# Side-chain swaps in a minibinder against a DUF6894 protein

The starting design is a 65-residue minibinder with three helices, and the model cannot place it on its target with any confidence. That target is a DUF6894 domain-containing protein from Alphaproteobacteria, possibly a single domain of it.

Target sequence: MPRFYLHLCDSGDFLKDDEGSELTDAAVARQTAISEARSIMASDLRTGTLDLSAFIEVDDENRKYLFTVHFADAIKVKGGDLRATGGGREGQTLQ

Starting design: SLYRRFLRRKGMRFGITEELLAIAYRNLQSFVRSGKITREQAEALYEAAVEVAEEEAREAAAEAQ

Predicted complex (target, then binder):
């Protein structure tokens, strides 16, 4: 199975994923990153903090950038389309 | 998992108990009152906190086997 690397970018800190995870494909890697983002936000609530500006960068097994999962996008809201709220920022990548 | 590495870096223990879910709920209400998030976003985050608590309970049960 291919290996993916999920790096956390949080308030200017960078937590590199040197271990990686064996996941079926990129779609599974995206869902895994969404789940990890939700878990991190849920943990931060214990201390009364929440950083919606954080994100996870996903790299493939060759350490090549694939996509980004923003924490704000990981919390889906039925009446609030996150794409629409980010209107001028479509397609912005940092890698 | 990235969640476990994040907890280790912060020096935090695994697990969310019912008490910690109550704390998360109060903090979410505070964030809504201050305008940091919408009520819908707070509901989504609370749902995530419940899911994390359920996953951690399953892991704890598996380790006790």
């Amino acid at each position: 199975m291919p290996r993916f690397y999920l790096h956390l970018c949080d308030s200017g800190d960078f937590l590199k994923d040197d271990e990686g995870s064996e996941l079926t494909d990129a779609a599974v890697a995206r869902q895994t990153a969404i789940s990890e983002a939700r878990s991190i936000m849920a943990s931060d609530l214990r201390t009364g903090t929440l950083d919606l500006s954080a994100f996870i960068e996903v790299d493939d097994e060759n350490r090549k950038y694939l996509f980004t999962v923003h924490f704000a996008d990981a919390i889906k809201v039925k009446g609030g389309d996150l794409r629409a709220t980010g209107g001028g920022r479509e397609g912005q990548t940092l890698q | 998992s990235l969640y476990r590495r994040f907890l280790r870096r912060k020096g935090m223990r695994f697990g969310i108990t019912e008490e910690l879910l109550a704390i998360a709920y109060r903090n979410l209400q505070s964030f809504v009152r201050s305008g940091k998030i919408t009520r819908e976003q707070a509901e989504a985050l609370y749902e995530a906190a419940v899911e994390v608590a359920e996953e951690e309970a399953r892991e704890a049960a598996a380790e006790a086997q």

All structures and outcomes here are model predictions, not experimental results. Each round compares a variant with the parent, meaning the best design so far. Target residues are marked as such, and all others belong to the binder.

## Helices 1 and 3 and the loop around position 36

Round 1 puts arginine in place of Tyr3 in helix 1 and valine in place of loop residue Lys36. Neither original residue has assignable contacts. The variant is predicted to behave much like the parent, which stays. Its position on the target is still uncertain.

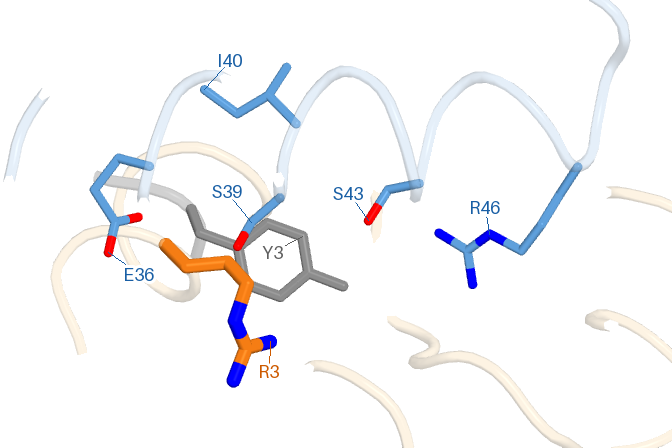
Arginine in place of Tyr3 near target Glu36, Ile40 and Ser43, with the old side chain gray, the new one orange and target residues blue. The close-ups each come from a single predicted structure, whose polar contacts are dashed; the text goes by what most predictions agree on, which may be fewer bonds.

Round 2 tries leucine in place of Arg9 in helix 1 and phenylalanine in place of Leu45 in helix 3. The change hurts predicted binding and is dropped. With neither design reliably docked, contacts offer no explanation.

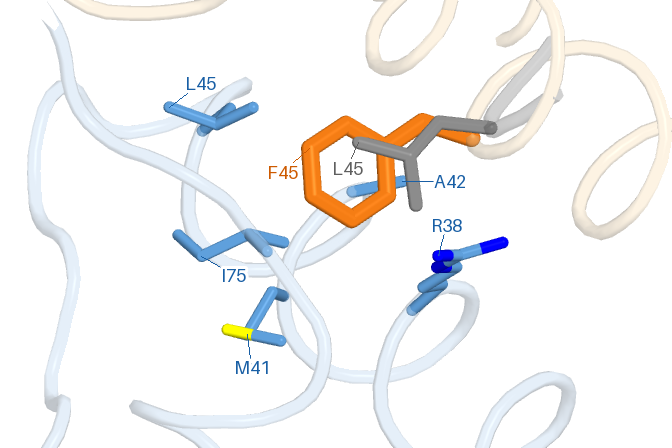
Phenylalanine in place of Leu45 near target Met41, Leu45 and Ile75, with the old binder laid onto the new pose.

Round 3 places arginine in place of Lys36 and leucine in place of Glu40 in helix 3. Given these swaps, the model expects essentially unaltered binding. The placement remains unresolved, and the starting design stays the parent.

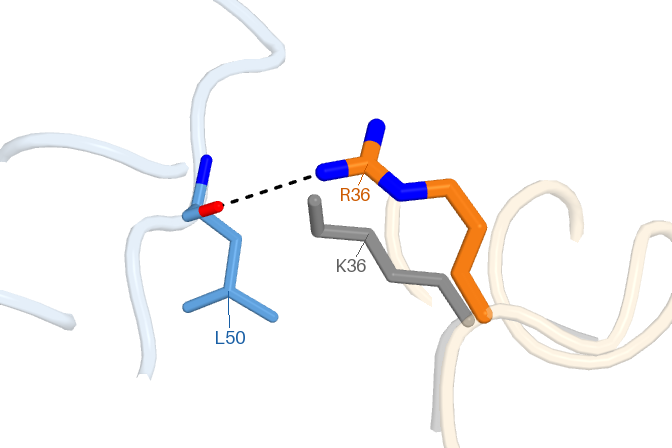
Arginine in place of Lys36, beside target Leu50.

## Helices 2 and 3 around target Leu45 and Arg46

Round 4 puts isoleucine in place of both Ala24 in helix 2 and Ala48 in helix 3, neither of which has a defined partner. Predicted binding improves, and the variant becomes the parent.

The binder now has a definite position. Ile24 rests against target Leu45 and Arg46, and Ile48 against target Arg38 and Ile75. The larger side chains probably bury nonpolar surface that alanine cannot reach, including the arginine stems, though their shares cannot be separated.

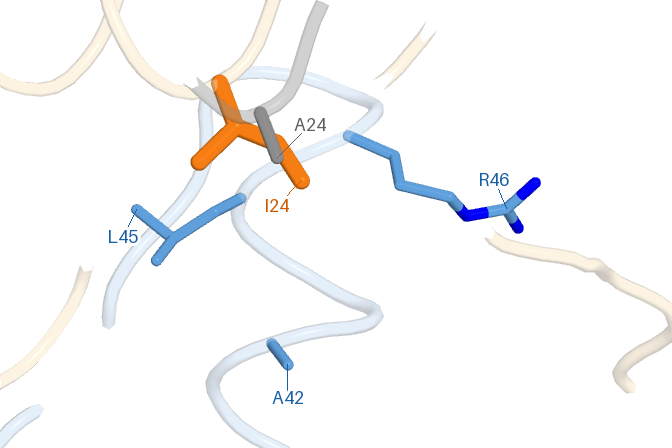
Isoleucine in place of Ala24, with target Ala42, Leu45 and Arg46.

Round 5 alters helix 2 with asparagine in place of Ile23 and isoleucine in place of Asn27. Ile23 only grazes target Arg46, while Asn27 hydrogen-bonds to the backbone of target Leu45 and lies against target Gly48. Taken together, the swaps appear to disfavor modelled binding strongly, and both are discarded. The binder no longer docks reliably, perhaps because isoleucine cannot supply the amide's hydrogen bond.

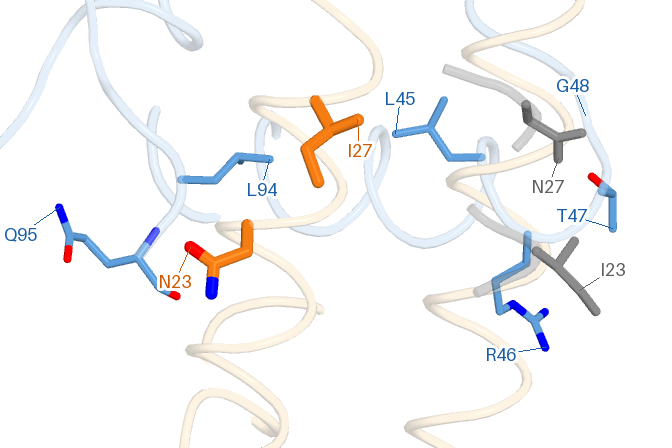
Isoleucine in place of Asn27 and asparagine in place of Ile23 near target Leu45, Arg46 and Gly48, with the variant laid onto the parent's pose.

Round 6 introduces glutamate in place of Leu20 in helix 2 and tryptophan in place of Ile48. Leu20 brushes target Arg46, and Ile48 contacts target Arg38 and Ile75. Against the parent, this variant is predicted to bind far more tightly, and it is carried forward.

Glu20 forms a salt bridge with target Arg46, while Trp48 keeps the partners of Ile48. The binder shifts, bringing Leu2 onto target Ile40 and Tyr3 into a hydrogen bond with target Ser43, while Phe31 leaves target Thr49. The charge pairing and the closer fit of helix 1 plausibly contribute, but neither swap is tested alone.

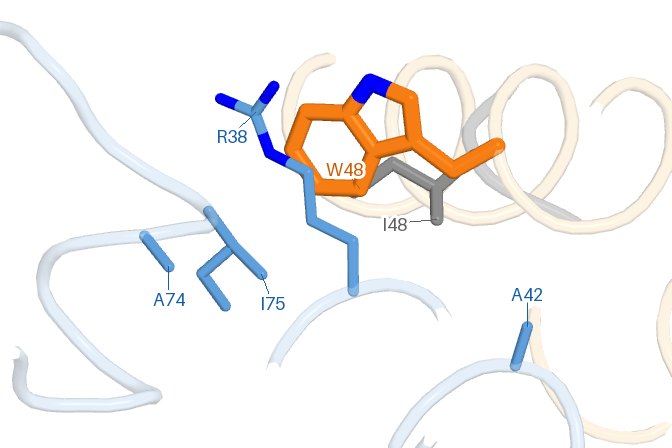
Tryptophan in place of Ile48, with target Arg38, Ala74 and Ile75.

Round 7 uses valine in place of Ile24 and tyrosine in place of Asn27. Ile24 covers target Leu45 and Arg46, and Asn27 bonds to the target Leu45 backbone. The variant behaves in the model as a severely compromised binder and is not kept. Val24 retains both partners, but Tyr27 lies on target Thr47 and Gly48 without the hydrogen bond, and Tyr3 loses target Ser43. The missing polar contacts are a likely cause.

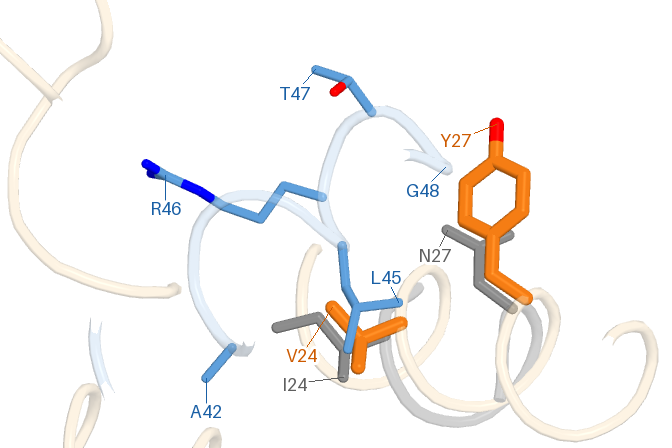
Tyrosine in place of Asn27 and valine in place of Ile24, with target Leu45, Arg46, Thr47 and Gly48.

## Helix 1 and the loop that follows

Round 8 puts arginine in place of both Leu2 and Met12. Leu2 nestles among target Leu6, Leu8, Leu15, Glu36, Ile40 and Ile56, while loop residue Met12 skims target Ser43, Asp44, Arg46 and Thr47. The change greatly hurts predicted binding, so the parent stands.

In a shifted pose, Arg12 forms salt bridges with target Asp10 and Asp44, but Arg2 finds no lasting partner, and Arg5 and Phe6 lose contacts. The new charge pairs probably cannot make up for vacating a largely hydrophobic pocket.

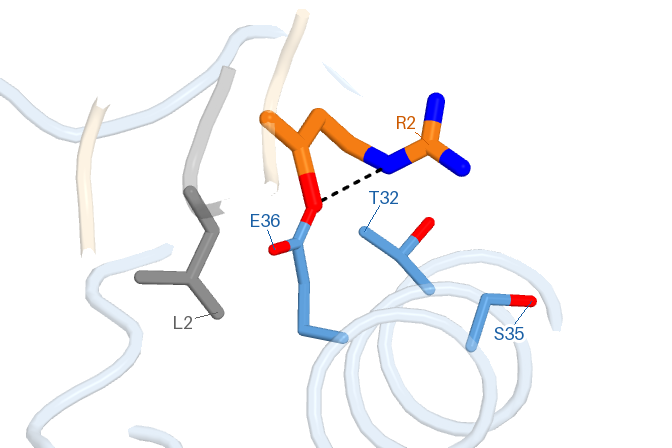
Arginine in place of Leu2 near target Thr32, Ser35 and Glu36, with the old binder laid onto the new pose.

Round 9 tries phenylalanine in place of Tyr3 and tyrosine in place of Ala49 in helix 3. Tyr3 lies along target Ser39, Ile40 and Ser43, hydrogen-bonding to the last and, through its backbone, to target Glu36. Ala49 just reaches target Ala42. Given this pair, the model expects greatly diminished binding, and the parent remains.

Phe3 touches only target Glu36, while Tyr49 bonds to the backbone of target Arg38 and Ala42. The binder moves, and Leu2 and Arg5 lose contacts. Either the missing hydroxyl or the added bulk could be unseating helix 1.

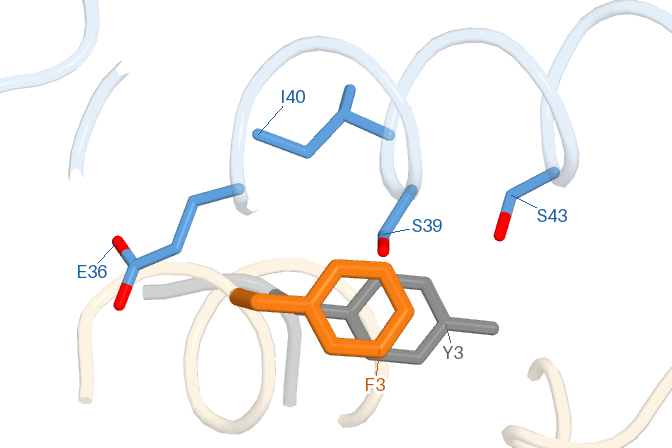
Phenylalanine in place of Tyr3, with target Glu36, Ser39, Ile40 and Ser43.

## The surface around target Leu50 and Ile75

Round 10 has methionine in place of Leu28 in helix 2 and leucine in place of Lys36. Leu28 contacts target Leu45, and Lys36 both rests on target Leu50 and hydrogen-bonds to its backbone. Predicted binding deteriorates sharply, and the swaps are dropped. Met28 keeps its partner, while Leu36 moves to target Leu52 and makes no hydrogen bond. In this docked parent that loss may matter, as may the greater flexibility of methionine.

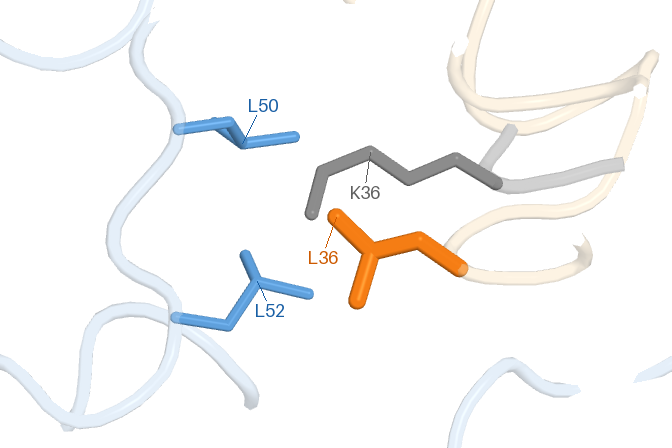
Leucine in place of Lys36, with target Leu50 and Leu52.

Round 11 puts threonine in place of Asn27 and asparagine in place of Phe31, both in helix 2. Asn27 bonds to the target Leu45 backbone, and Phe31 spans target Leu45 and Leu50. The pair appears to disfavor computed binding heavily and is rejected. Thr27 touches target Leu45 and Gly48 without the bond, and Asn31 reaches only target Leu50. The smaller side chains seem to give up both a polar anchor and hydrophobic cover.

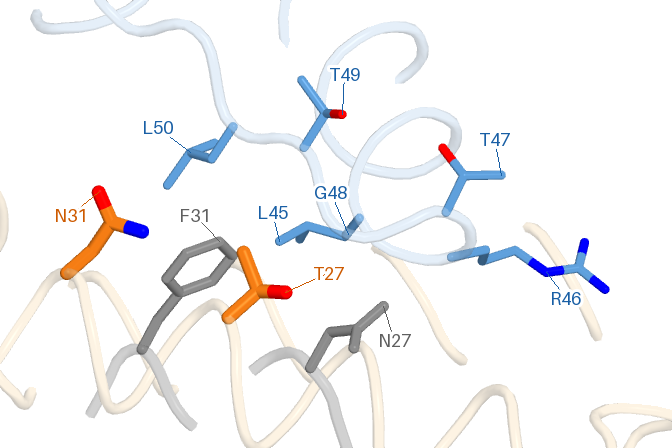
Threonine in place of Asn27 and asparagine in place of Phe31, with target Leu45, Gly48 and Leu50.

Round 12 brings histidine in place of Met12 and leucine in place of Gln41 in helix 3. Met12 sits loosely near target Ser43, and Gln41 leans on target Ile75. The variant is predicted to bind far more weakly than the parent, which stays.

Leu41 still meets target Ile75. His12 gains a hydrogen bond to target Ser43 as Tyr3 loses its own, and Lys36 releases target Leu50. Competition for the serine is one possible explanation.

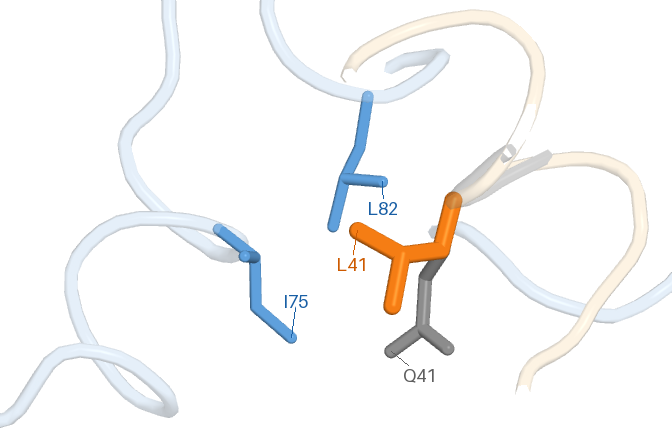
Leucine in place of Gln41 near target Ile75 and Leu82, with the old binder laid onto the new pose.

## Along the target helix at Ser39 and Asp44

Round 13 tests tyrosine in place of Phe6 in helix 1 and arginine in place of Glu55 in helix 3. Phe6 contacts target Leu8, Ile40 and Asp44, while Glu55 has no consistent partner. The variant behaves as an improved binder in the model and becomes the parent.

Tyr6 keeps the ring contacts and adds a hydrogen bond to target Asp44. Arg55 bonds to target Ser39, and Lys10 gains a salt bridge with target Asp13. Adding polar links while retaining most of the packing probably explains the joint gain.

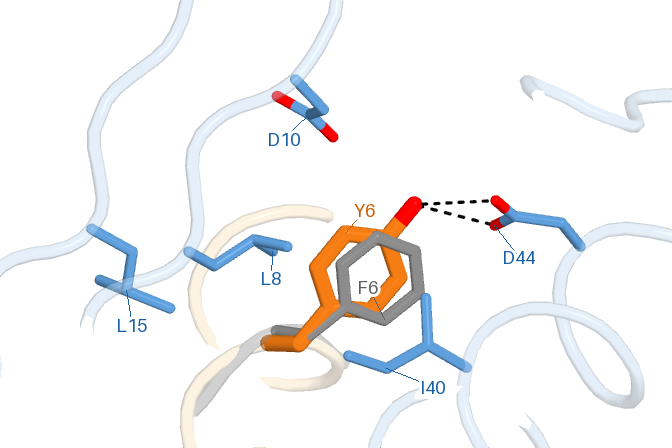
Tyrosine in place of Phe6, with target Leu8, Ile40 and Asp44.

Round 14 puts methionine in place of Tyr6 and histidine in place of Asn27. The old residues hydrogen-bond to target Asp44 and the target Leu45 backbone, respectively. The change hurts predicted binding and is not retained. Met6 lies against target Leu8, Leu15 and Ile40, and His27 against target Gly48. Both hydrogen bonds are gone, suggesting that packing alone does not replace them.

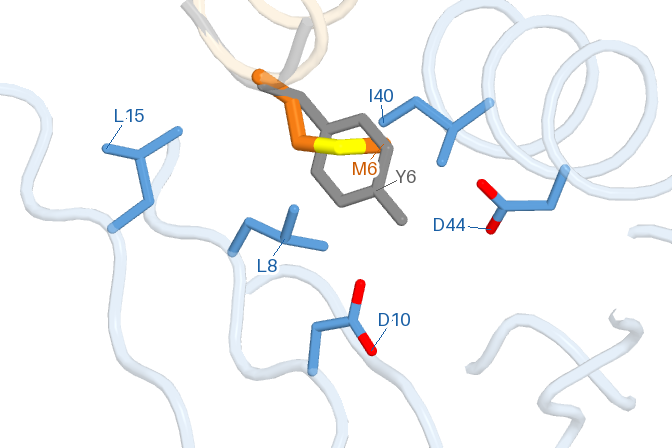
Methionine in place of Tyr6, with target Leu8, Leu15, Ile40 and Asp44.

## Helix 3 and the two loops

Round 15 tries tryptophan in place of Met12, which now touches target Ser43, and isoleucine in place of Leu45, which contacts target Met41, Leu45 and Ile75. Given these swaps, the model expects much weaker binding, and the parent holds.

Trp12 settles on target Asp44 and Thr47, Ile45 keeps only target Ile75, and the Arg13 backbone loses its bond to target Arg46. The bulky ring may disturb the loop, although thinner packing on helix 3 could also contribute.

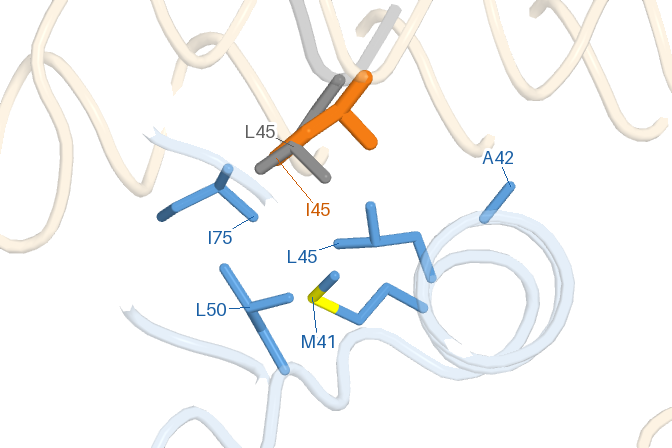
Isoleucine in place of binder Leu45, with target Met41, Leu45 and Ile75.

Round 16 uses proline in place of loop residue Arg13 and isoleucine in place of Trp48. Arg13 bonds through its backbone to target Arg46, with their positive charges close together, and Trp48 covers target Arg38, Ala74 and Ile75. Predicted binding remains comparable, so the parent is unchanged. Pro13 preserves the backbone bond, and Ile48 still reaches target Arg38 and Ile75, which may be enough at both positions.

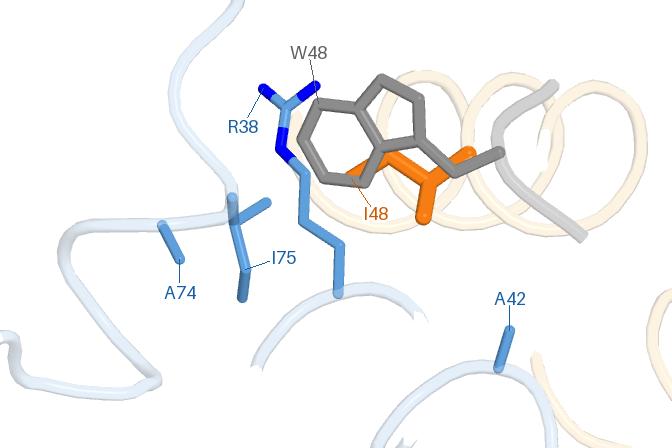
Isoleucine in place of Trp48, with target Arg38, Ala42, Ala74 and Ile75.

Round 17 combines aspartate in place of Glu20 with isoleucine in place of Trp48. Glu20 pairs with target Arg46, and Trp48 sits as before. Together the swaps appear binding-neutral in the model and are not adopted. Asp20 maintains the salt bridge, and Ile48 again meets target Arg38 and Ile75. This suggests that the acid matters more than the tryptophan in the gain of round 6.

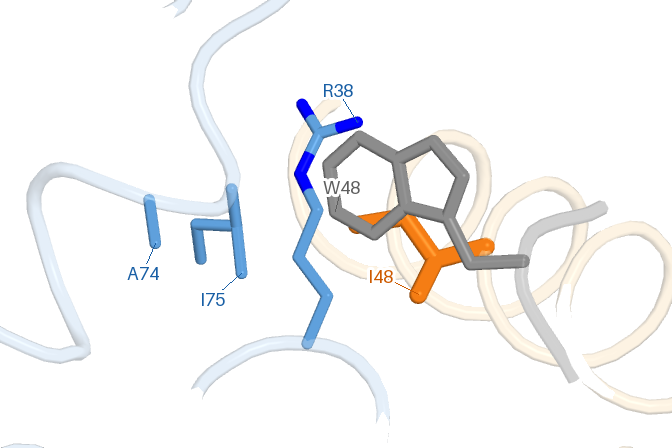
Isoleucine in place of Trp48, beside target Arg38, Ala74 and Ile75.

Round 18 puts tyrosine in place of Lys36 and threonine in place of Leu45. Lys36 bonds to the target Leu50 backbone, and Leu45 contacts target Met41, Leu45 and Ile75. Variant and parent are predicted to bind about equally, and the parent stays. Tyr36 lies on target Leu50 and Leu52 and bonds to the backbone of both, while Thr45 makes only glancing contact. A gain in the loop may offset a loss on helix 3.

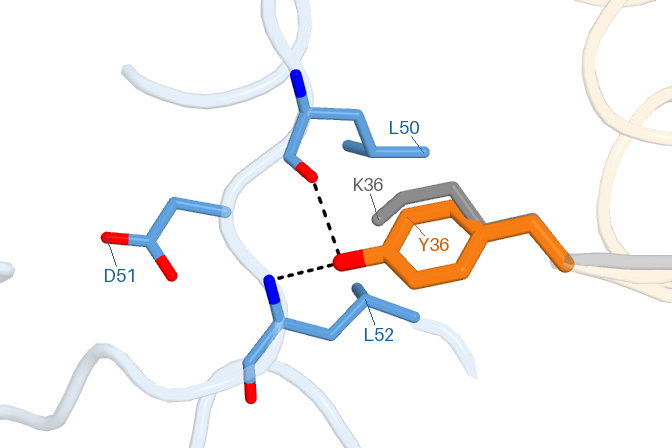
Tyrosine in place of Lys36, with target Leu50, Asp51 and Leu52.

## The whole interface

The best design overall is the variant from round 13, carrying Tyr6, Glu20, Ile24, Trp48 and Arg55. It is predicted to bind far better than the start, and its interface is modelled with confidence.

Final design: SLYRRYLRRKGMRFGITEEELAIIYRNLQSFVRSGKITREQAEALYEWAVEVAEREAREAAAEAQ

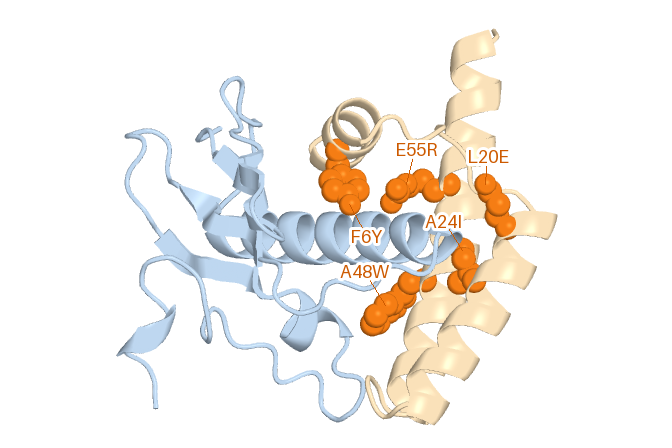
The final complex, with the target pale blue, the binder pale orange and the side chains that differ from the start as orange spheres.

The predictions favor a binder that covers the target helix from Glu36 to Thr47 with nonpolar side chains and secures the edges with polar bonds. Because the swaps come in pairs, preferences at single positions are inferences. The packing rests on leucine at position 2, in the pocket by target Leu8 and Ile40, and on Ile24, Leu28, Phe31 and Leu45 around target Leu45. Position 48 accepts isoleucine or tryptophan against target Arg38 and Ile75.

For the polar contacts, the model favors tyrosines at positions 3 and 6 facing target Ser43 and Asp44, either acidic residue at 20 facing target Arg46, and asparagine at 27 for the target Leu45 backbone. Position 36 suits a donor such as lysine or tyrosine for the target Leu50 backbone, and arginine at 55 may help at target Ser39.

The predictions argue against a charge at position 2, bulk at 49 and a small polar residue at 31. They argue most consistently against replacing Asn27 or Met12, since every variant that does so has weaker predicted binding, even when it makes new contacts.